# Side-chain substitutions in a minibinder against a polysaccharide deacetylase family protein

The binder covers a surface formed by the target's N-terminal helix, the adjacent β-strand, a further helix and nearby loops. The target is a polysaccharide deacetylase family protein from the Rhizobium/Agrobacterium group. All structures and binding effects described here are computed, not measured.

Target sequence: MTDMTSWEPLRRELDRWQAAGRVARFWLRDDDAIEPTPDLERLLALTGESKVPLTLAVIPGLTGEALAARLAAEAGVTVAVHGWSHSNHAGPERKKQELGSDRPAEIVLGELGDGFRLLQRLHPARFLPLLVPPWNRIGATLIPALPDLGFAALSVYGRARQGGPI

Starting 86-residue binder: MFDIAEEAVKFLKELEEKNPDKVKITPEYIGEDLNDDYDDYYGEMKIKRKDENGKSKTVTVRFAYYEENGEKRITEIISISISIDR

Modelled complex:
Amino acid sequence: MTDMTSWEPLRRELDRWQAAGRVARFWLRDDDAIEPTPDLERLLALTGESKVPLTLAVIPGLTGEALAARLAAEAGVTVAVHGWSHSNHAGPERKKQELGSDRPAEIVLGELGDGFRLLQRLHPARFLPLLVPPWNRIGATLIPALPDLGFAALSVYGRARQGGPI
Amino acid sequence: MFDIAEEAVKFLKELEEKNPDKVKITPEYIGEDLNDDYDDYYGEMKIKRKDENGKSKTVTVRFAYYEENGEKRITEIISISISIDR
């Protein structure tokens, strides 16, 4: 059973934004992209026909030339870096994380640099220097080194101030 | 059928058509602050559907929020992510 009311809280907040004259910005992202699949083909057809821009967070260590060839002529598709291998390196009692302190930082940063360069080479016309961490987690001590690898942004949310007005 | 992706695209297009000057659908935005504590200020809204074979597909909406009287109030919407349950 499809629950259409699951979109309703978001619609209500957007109505408030519109009443206040605010501009709402959206982007559509598909995570864990590796290769052409029937689901990806359907998504590409849907977003292409509707002219909705699509960002693919691609796992560099698992992707290859097949995805690059498939995307070469697609308008409206961009590629971001989704870690290296999407492997969990956190201990069994911790939340899943690829890019944490469980391994030496130089190893993690080396993999991220490799992934950046691989995807930039494979997708030169549509590459975004944007890191999308697997499981949305990254060790804080790694973040200052990301610009040196070429990243311009990290796909995360900023912290809202406690107690602010509506 | 990839119904939840279709719902997400339809939702976005309906919003854009209703308020074309106030709804911008763009490639993922670059320029977010590089902070070290993502879980404390970051909310998710998940919409999950099952196909006739019981396979689940999820759309996750991630947003910035603050709390007022124990309720979350959305301050920014910055992504819609599509995840396939494997």

Initially, the binder's helix lies against target W7, L10, L14 and L46, while its first and fifth strands hydrogen-bond to the target backbone between A24 and R29. Each candidate is built on and compared with the template, the best design so far. Substituted residues always belong to the binder, and their contact partners to the target.

## K18N + Y29E + R62W + S81Q

In the starting design, K18 forms a salt bridge with target D15, and Y29 rests on R25 and W27. R62 lies on Y157 near the like-charged R29, while S81 grazes R29 and D31. The variant is predicted to bind less strongly, and the template stays.

Q81 hydrogen-bonds to R29 and D31, but W62 makes only glancing contacts, and N18 and E29 have no stable partners. Losing aromatic packing and salt bridges may outweigh the new bonds.

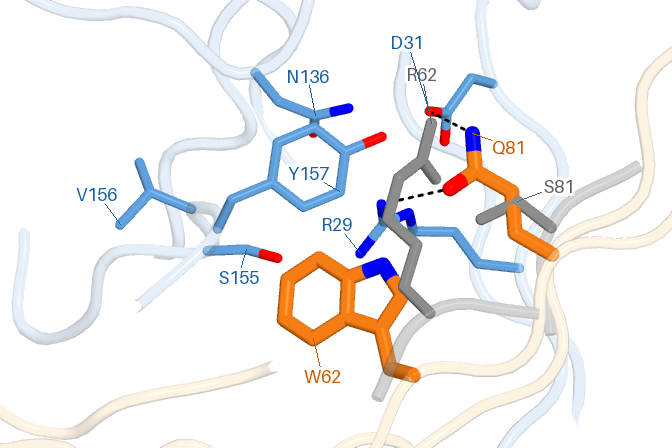
R62W and S81Q near target R29, D31 and Y157, with old side chains gray, new ones orange and target residues blue. In every panel, a dashed line is a polar contact in that particular model; the text counts only contacts that most of the models share.

## P27S + Y41P + I74L + I78F

Loop residues P27 and Y41 touch target P53 and R159, respectively. Strand residue I74 meets E13, and I78 brushes W27 and V156. The computed result is tighter binding, and this candidate becomes the template.

L74 adds packing on W17 and backbone hydrogen bonds to E13, W17 and R22, while F78 covers G158 and R159. S27 and P41 make little contact. Better hydrophobic coverage is a plausible cause, although no substitution is isolated.

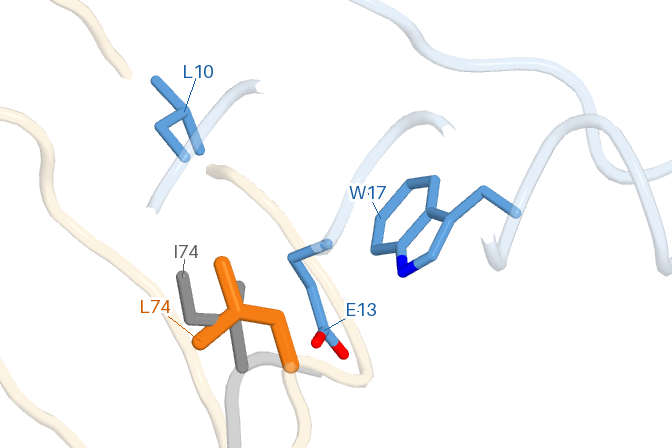
I74L beside target L10, E13 and W17.

## A8R

A8, in the binder's helix, sits against target W7. The variant is predicted to lose much of its affinity and is set aside.

R8 reaches L28 and R29 and forms a salt bridge with D30, but the binder shifts, and its E7 and F11 lose contact with W7 and L10, respectively. The site seems too confined for arginine.

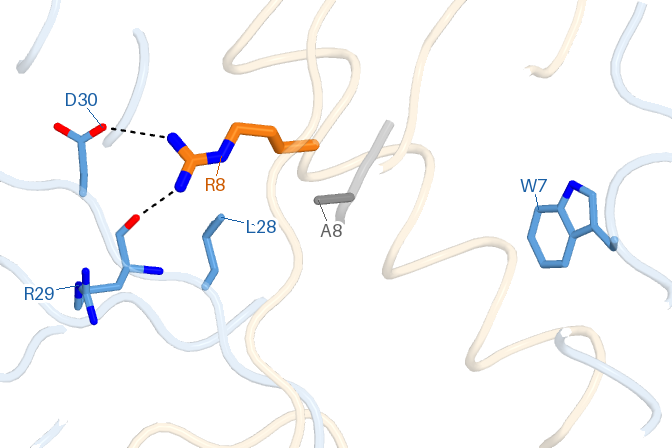
A8R with target W7, L28, R29 and D30.

## E6S + D33I + R49Q + S79Q

Helix residue E6 and loop residue D33 form salt bridges with target R42 and R161, respectively. R49 hydrogen-bonds to the T5 backbone, and S79 touches W27. In the model, these substitutions appear to impair binding severely, so the template stands.

Q79 still meets W27, but both salt bridges and the T5 bond disappear. Removing several polar anchors at once may be responsible.

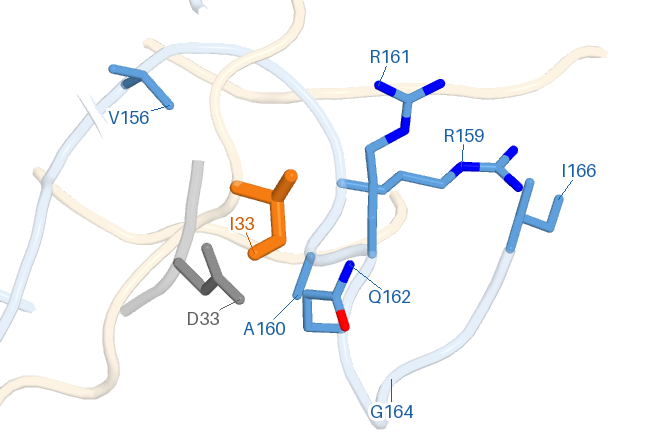
D33I near target R159, A160 and R161.

## M45V

M45, on the second strand, contacts target M4 and L10. The prediction is far worse, and methionine is retained.

V45 keeps M4 but no longer reaches L10, and binder F11 loses L14. The short, branched side chain probably leaves a gap against the target's helix.

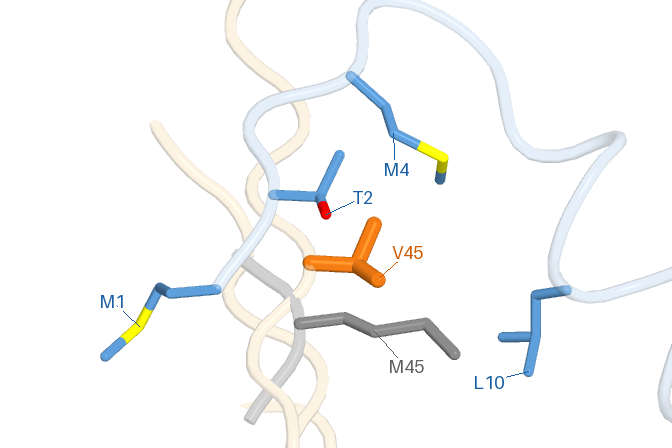
M45V with target M4 and L10.

## E7V

Helix residue E7 lies against target W7 and hydrogen-bonds to it. The variant is expected to bind far less strongly and is not kept.

No reliable binding arrangement emerges, so its contacts cannot be read. Valine cannot accept a hydrogen bond through its side chain and is less suited to helices; either could matter.

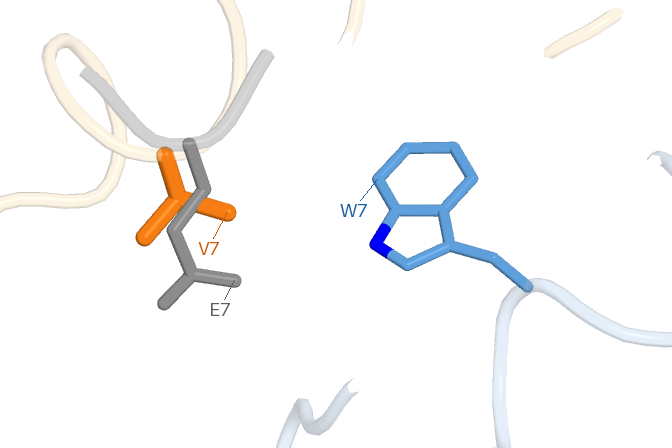
E7V beside target W7.

## T26A + Y38S + K72I + I82L

Strand residue T26 pairs with the target F26 backbone, while I82 pairs with R29 and D31 and touches L43. Y38 skims R159 and A160, and K72 skims E13. Computed binding is much weaker, leaving the template unchanged.

A26 preserves its pairing, and S38 and I72 remain marginal. L82 now pairs with W27 and R29 and rests on L28. This suggests a slipped strand register, whose cause the contacts do not reveal.

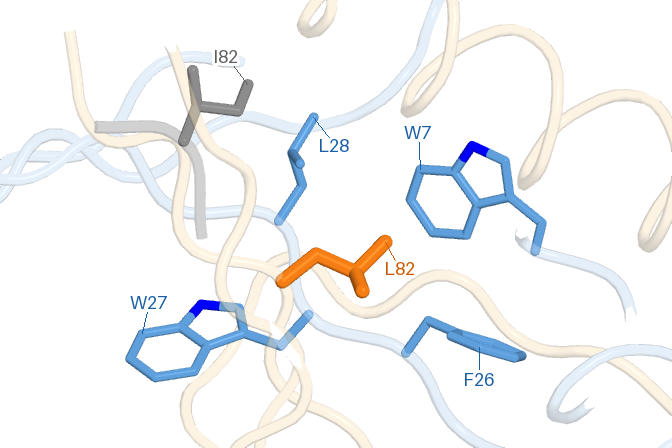
I82L near target W7, F26, W27 and L28, with the template superposed on the candidate's pose.

## E28D + E44M + E76D + I80L

Loop residue E28 grazes target R25, E44 hydrogen-bonds to Y157, and E76 forms a salt bridge with R159. Strand residue I80 covers F26 and L28. The variant is predicted to lose affinity and is dropped.

Neither aspartate holds a partner, perhaps for lack of reach, and M44 touches Y157 without the hydrogen bond. L80 keeps its backbone pairing but trades L28 for W7. The lost polar contacts may explain the decline.

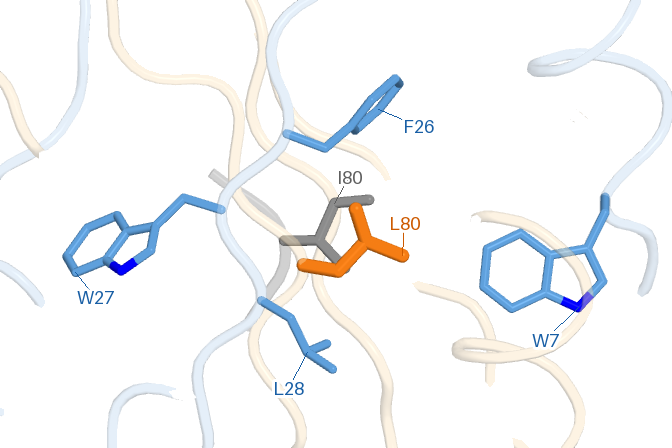
I80L with target W7, F26, W27 and L28.

## I25L + T26L + E32P + I82L

On the first strand, I25 touches target V52, and T26 pairs with F26. E32 lies on G158 and R159, and I82 meets R29, D31 and L43. As modeled, the combination appears to enhance binding and becomes the template.

L25 spans F26, V52 and P53, and L26 adds side-chain contact with R25, F26 and W27. P32 makes little contact. L82 keeps the template's register this time, so I82L does not by itself dictate the earlier loss. Fuller packing along the paired strands probably helps.

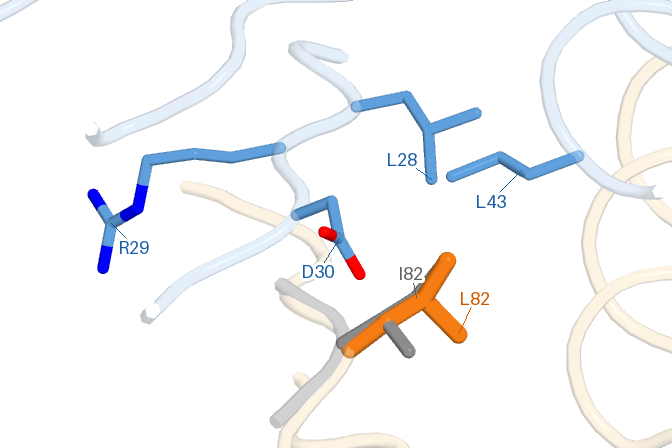
I82L with target L28, R29, D30 and L43.

## A8R + E44A + L74R + F78L

A8 rests on target W7, and L74 on E13 and W17. E44 lightly contacts M1, T2 and Y157, and F78 now just brushes W27. The predicted outcome is far worse, and nothing is carried forward.

The model finds no dependable pose. A8R, already unfavorable alone, may suffice to explain this, leaving the other substitutions unresolved.

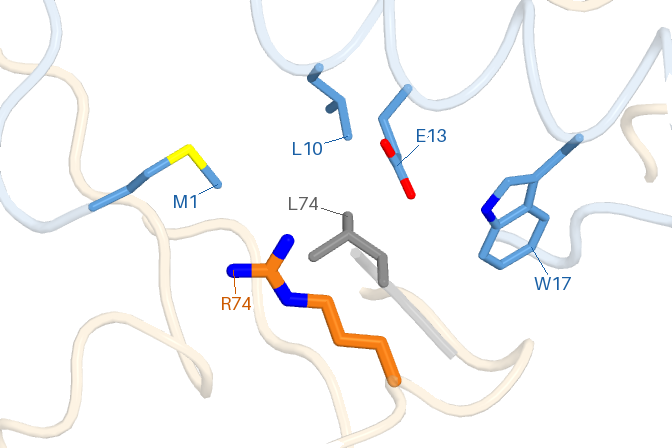
L74R near target L10, E13 and W17, with the candidate superposed on the template's pose.

## L12M + Y29V + D33W + L34M

Helix residue L12 contacts target F26 and L28. In the loop, Y29 lies on W27, D33 grazes R159, and L34 touches Y157. The variant is predicted to bind much less strongly, so the template remains.

M12 keeps both partners and W33 finds L154 and S155, but V29 and M34 largely disengage. As with Y29E, removal of the aromatic ring accompanies a predicted loss, although neither candidate isolates it.

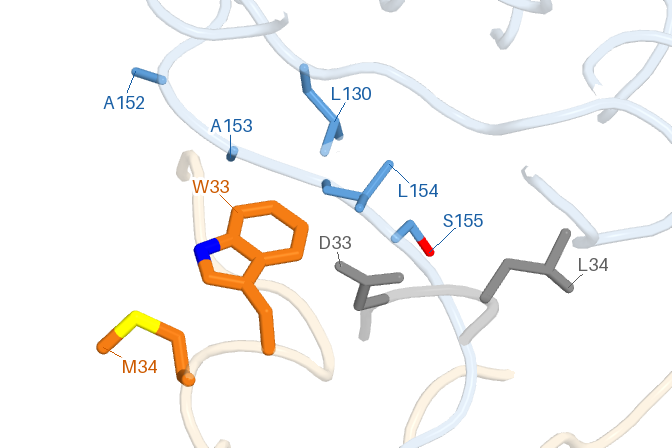
L34M and D33W near target L130, L154 and S155, with the template superposed on the candidate's pose.

## K24V

K24, on the first strand, touches target V23 and R25 and pairs with the A24 and F26 backbone. The computation gives tighter binding, and the candidate becomes the template.

V24 keeps the pairing and the R25 contact. The binder shifts, bringing its V9 onto V52 and its Y29 onto L154 and S155, while salt bridges to R11 and D15 lapse. Valine favors β-structure and removes a positive charge beside target R25, either of which may help.

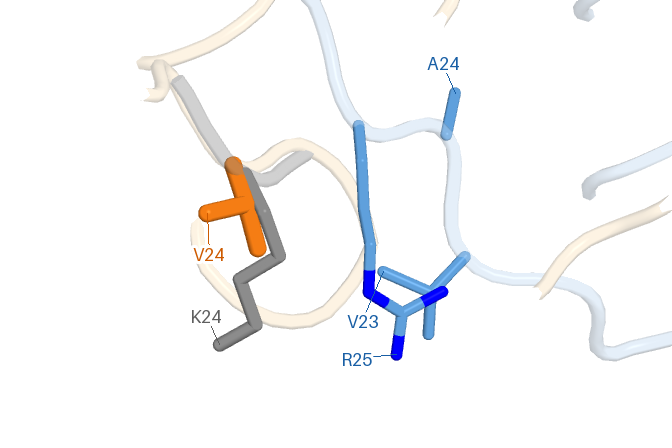
K24V with target V23, A24 and R25.

## L12V + Y42H + L74M + S81T

L12 contacts target F26 and L28. Among the strand residues, Y42 covers Y157 and G158, L74 meets W17, and S81 meets W27. A large loss of affinity is predicted, and the template is retained.

The pose moves, V12 loses L28, and H42 loses Y157. T81 keeps W27, and M74 adds L10 and E13. The smaller side chains at 12 and 42 plausibly leave hydrophobic surface uncovered.

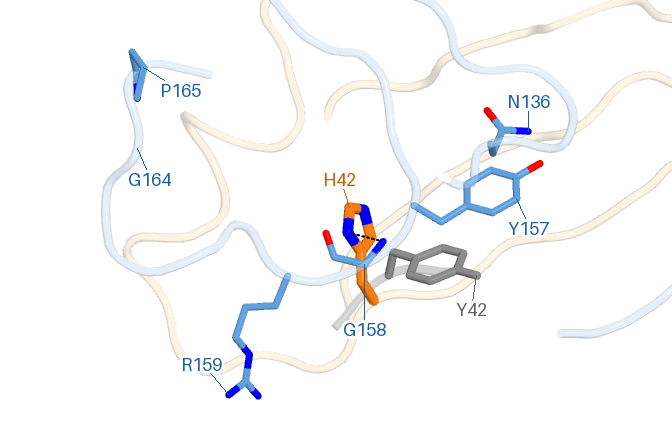
Y42H near target Y157, G158 and R159.

## Y42W + E44K + L74M + S83N

Y42 lies on target Y157 and G158, and L74 on W17. E44 has no stable partner, and S83 skims R29 and D31. The modeled substitutions appear to impair binding greatly and are not adopted.

In a shifted pose, M74 keeps W17 and N83 hydrogen-bonds to D32, but W42 and K44 hold no partners. Tyrosine may fit position 42 better than either a smaller or a larger ring, although both of those candidates also carry L74M.

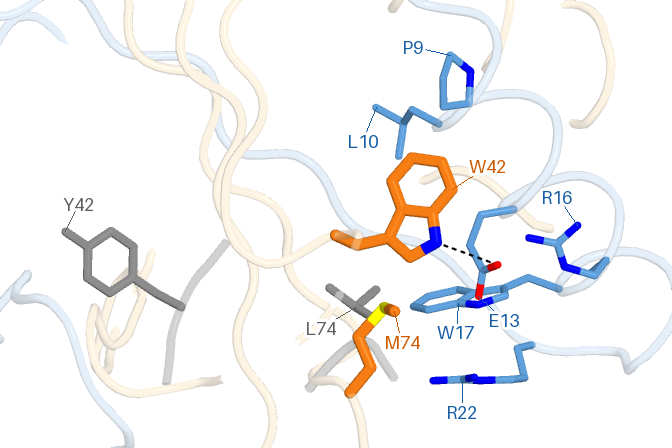
Y42W and L74M with target residues including E13, W17 and R22, the template superposed on the candidate's pose.

## F11Y + E28I + M45Q + R49N

Helix residue F11 nestles among target W7, L10, R11 and L14. E28 touches L128, M45 covers P9 and L10, and R49 contacts M4 and the T5 backbone. The prediction is far worse, and the template holds.

No trustworthy pose is obtained. Polar groups at 11 and 45 may be poorly accommodated against the hydrophobic face of the target's helix.

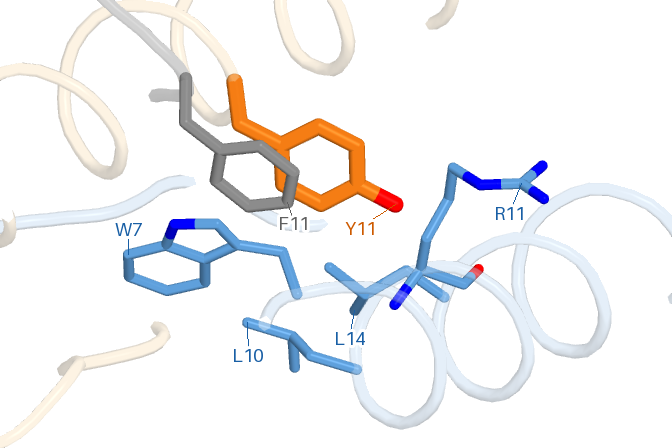
F11Y among target W7, L10, R11 and L14.

## I47K

I47, on the second strand, rests on target W7. The variant is expected to bind far less strongly and is set aside.

K47 still touches W7 and adds M4 and a hydrogen bond to the T5 backbone. However, the binder shifts, losing the salt bridge from its D3 to R42 and the bonds from its S27 to T55 and T78. A charged side chain seems ill suited to this position.

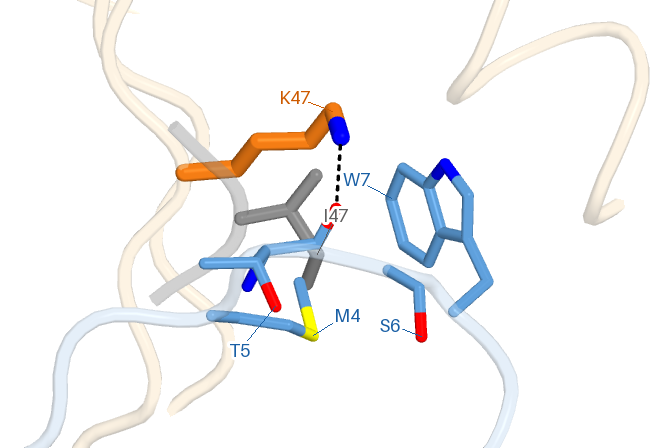
I47K with target M4, T5, S6 and W7.

## Final design

The best design carries K24V + I25L + T26L + P27S + E32P + Y41P + I74L + I78F + I82L. It is predicted to bind far better than the starting design, with a confidently modeled interface.

Final sequence: MFDIAEEAVKFLKELEEKNPDKVVLLSEYIGPDLNDDYDDPYGEMKIKRKDENGKSKTVTVRFAYYEENGEKRLTEIFSISLSIDR

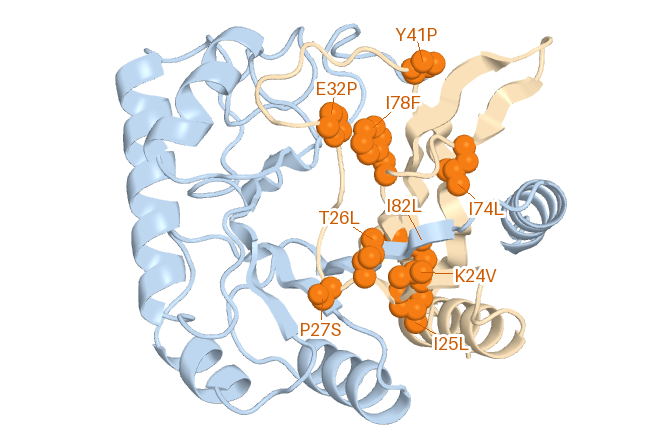
The final complex, with the target pale blue, the binder pale orange and side chains that differ from the start shown as orange spheres.

## What the target favors

The predictions favor a closely fitted shell around target W7 and L10. Single substitutions support hydrogen-bonding glutamate at binder position 7, small alanine at 8, long nonpolar methionine at 45 and hydrophobic isoleucine at 47. Binder F11 and L12 extend this packing to target L14, F26 and L28.

They also favor backbone pairing with target residues 24–29, carried by valine at binder position 24 and aliphatic side chains at 25, 26, 80 and 82. Less directly, grouped substitutions point to leucine at 74 against target W17, and to tyrosines at 29 and 42 against the target's W27 and Y157 region.

The changes to avoid are bulk or charge beside target W7, shortened hydrophobic side chains within the interface, and removal of several polar anchors together. In these models, a new salt bridge or hydrogen bond does not compensate for disturbing that central packing.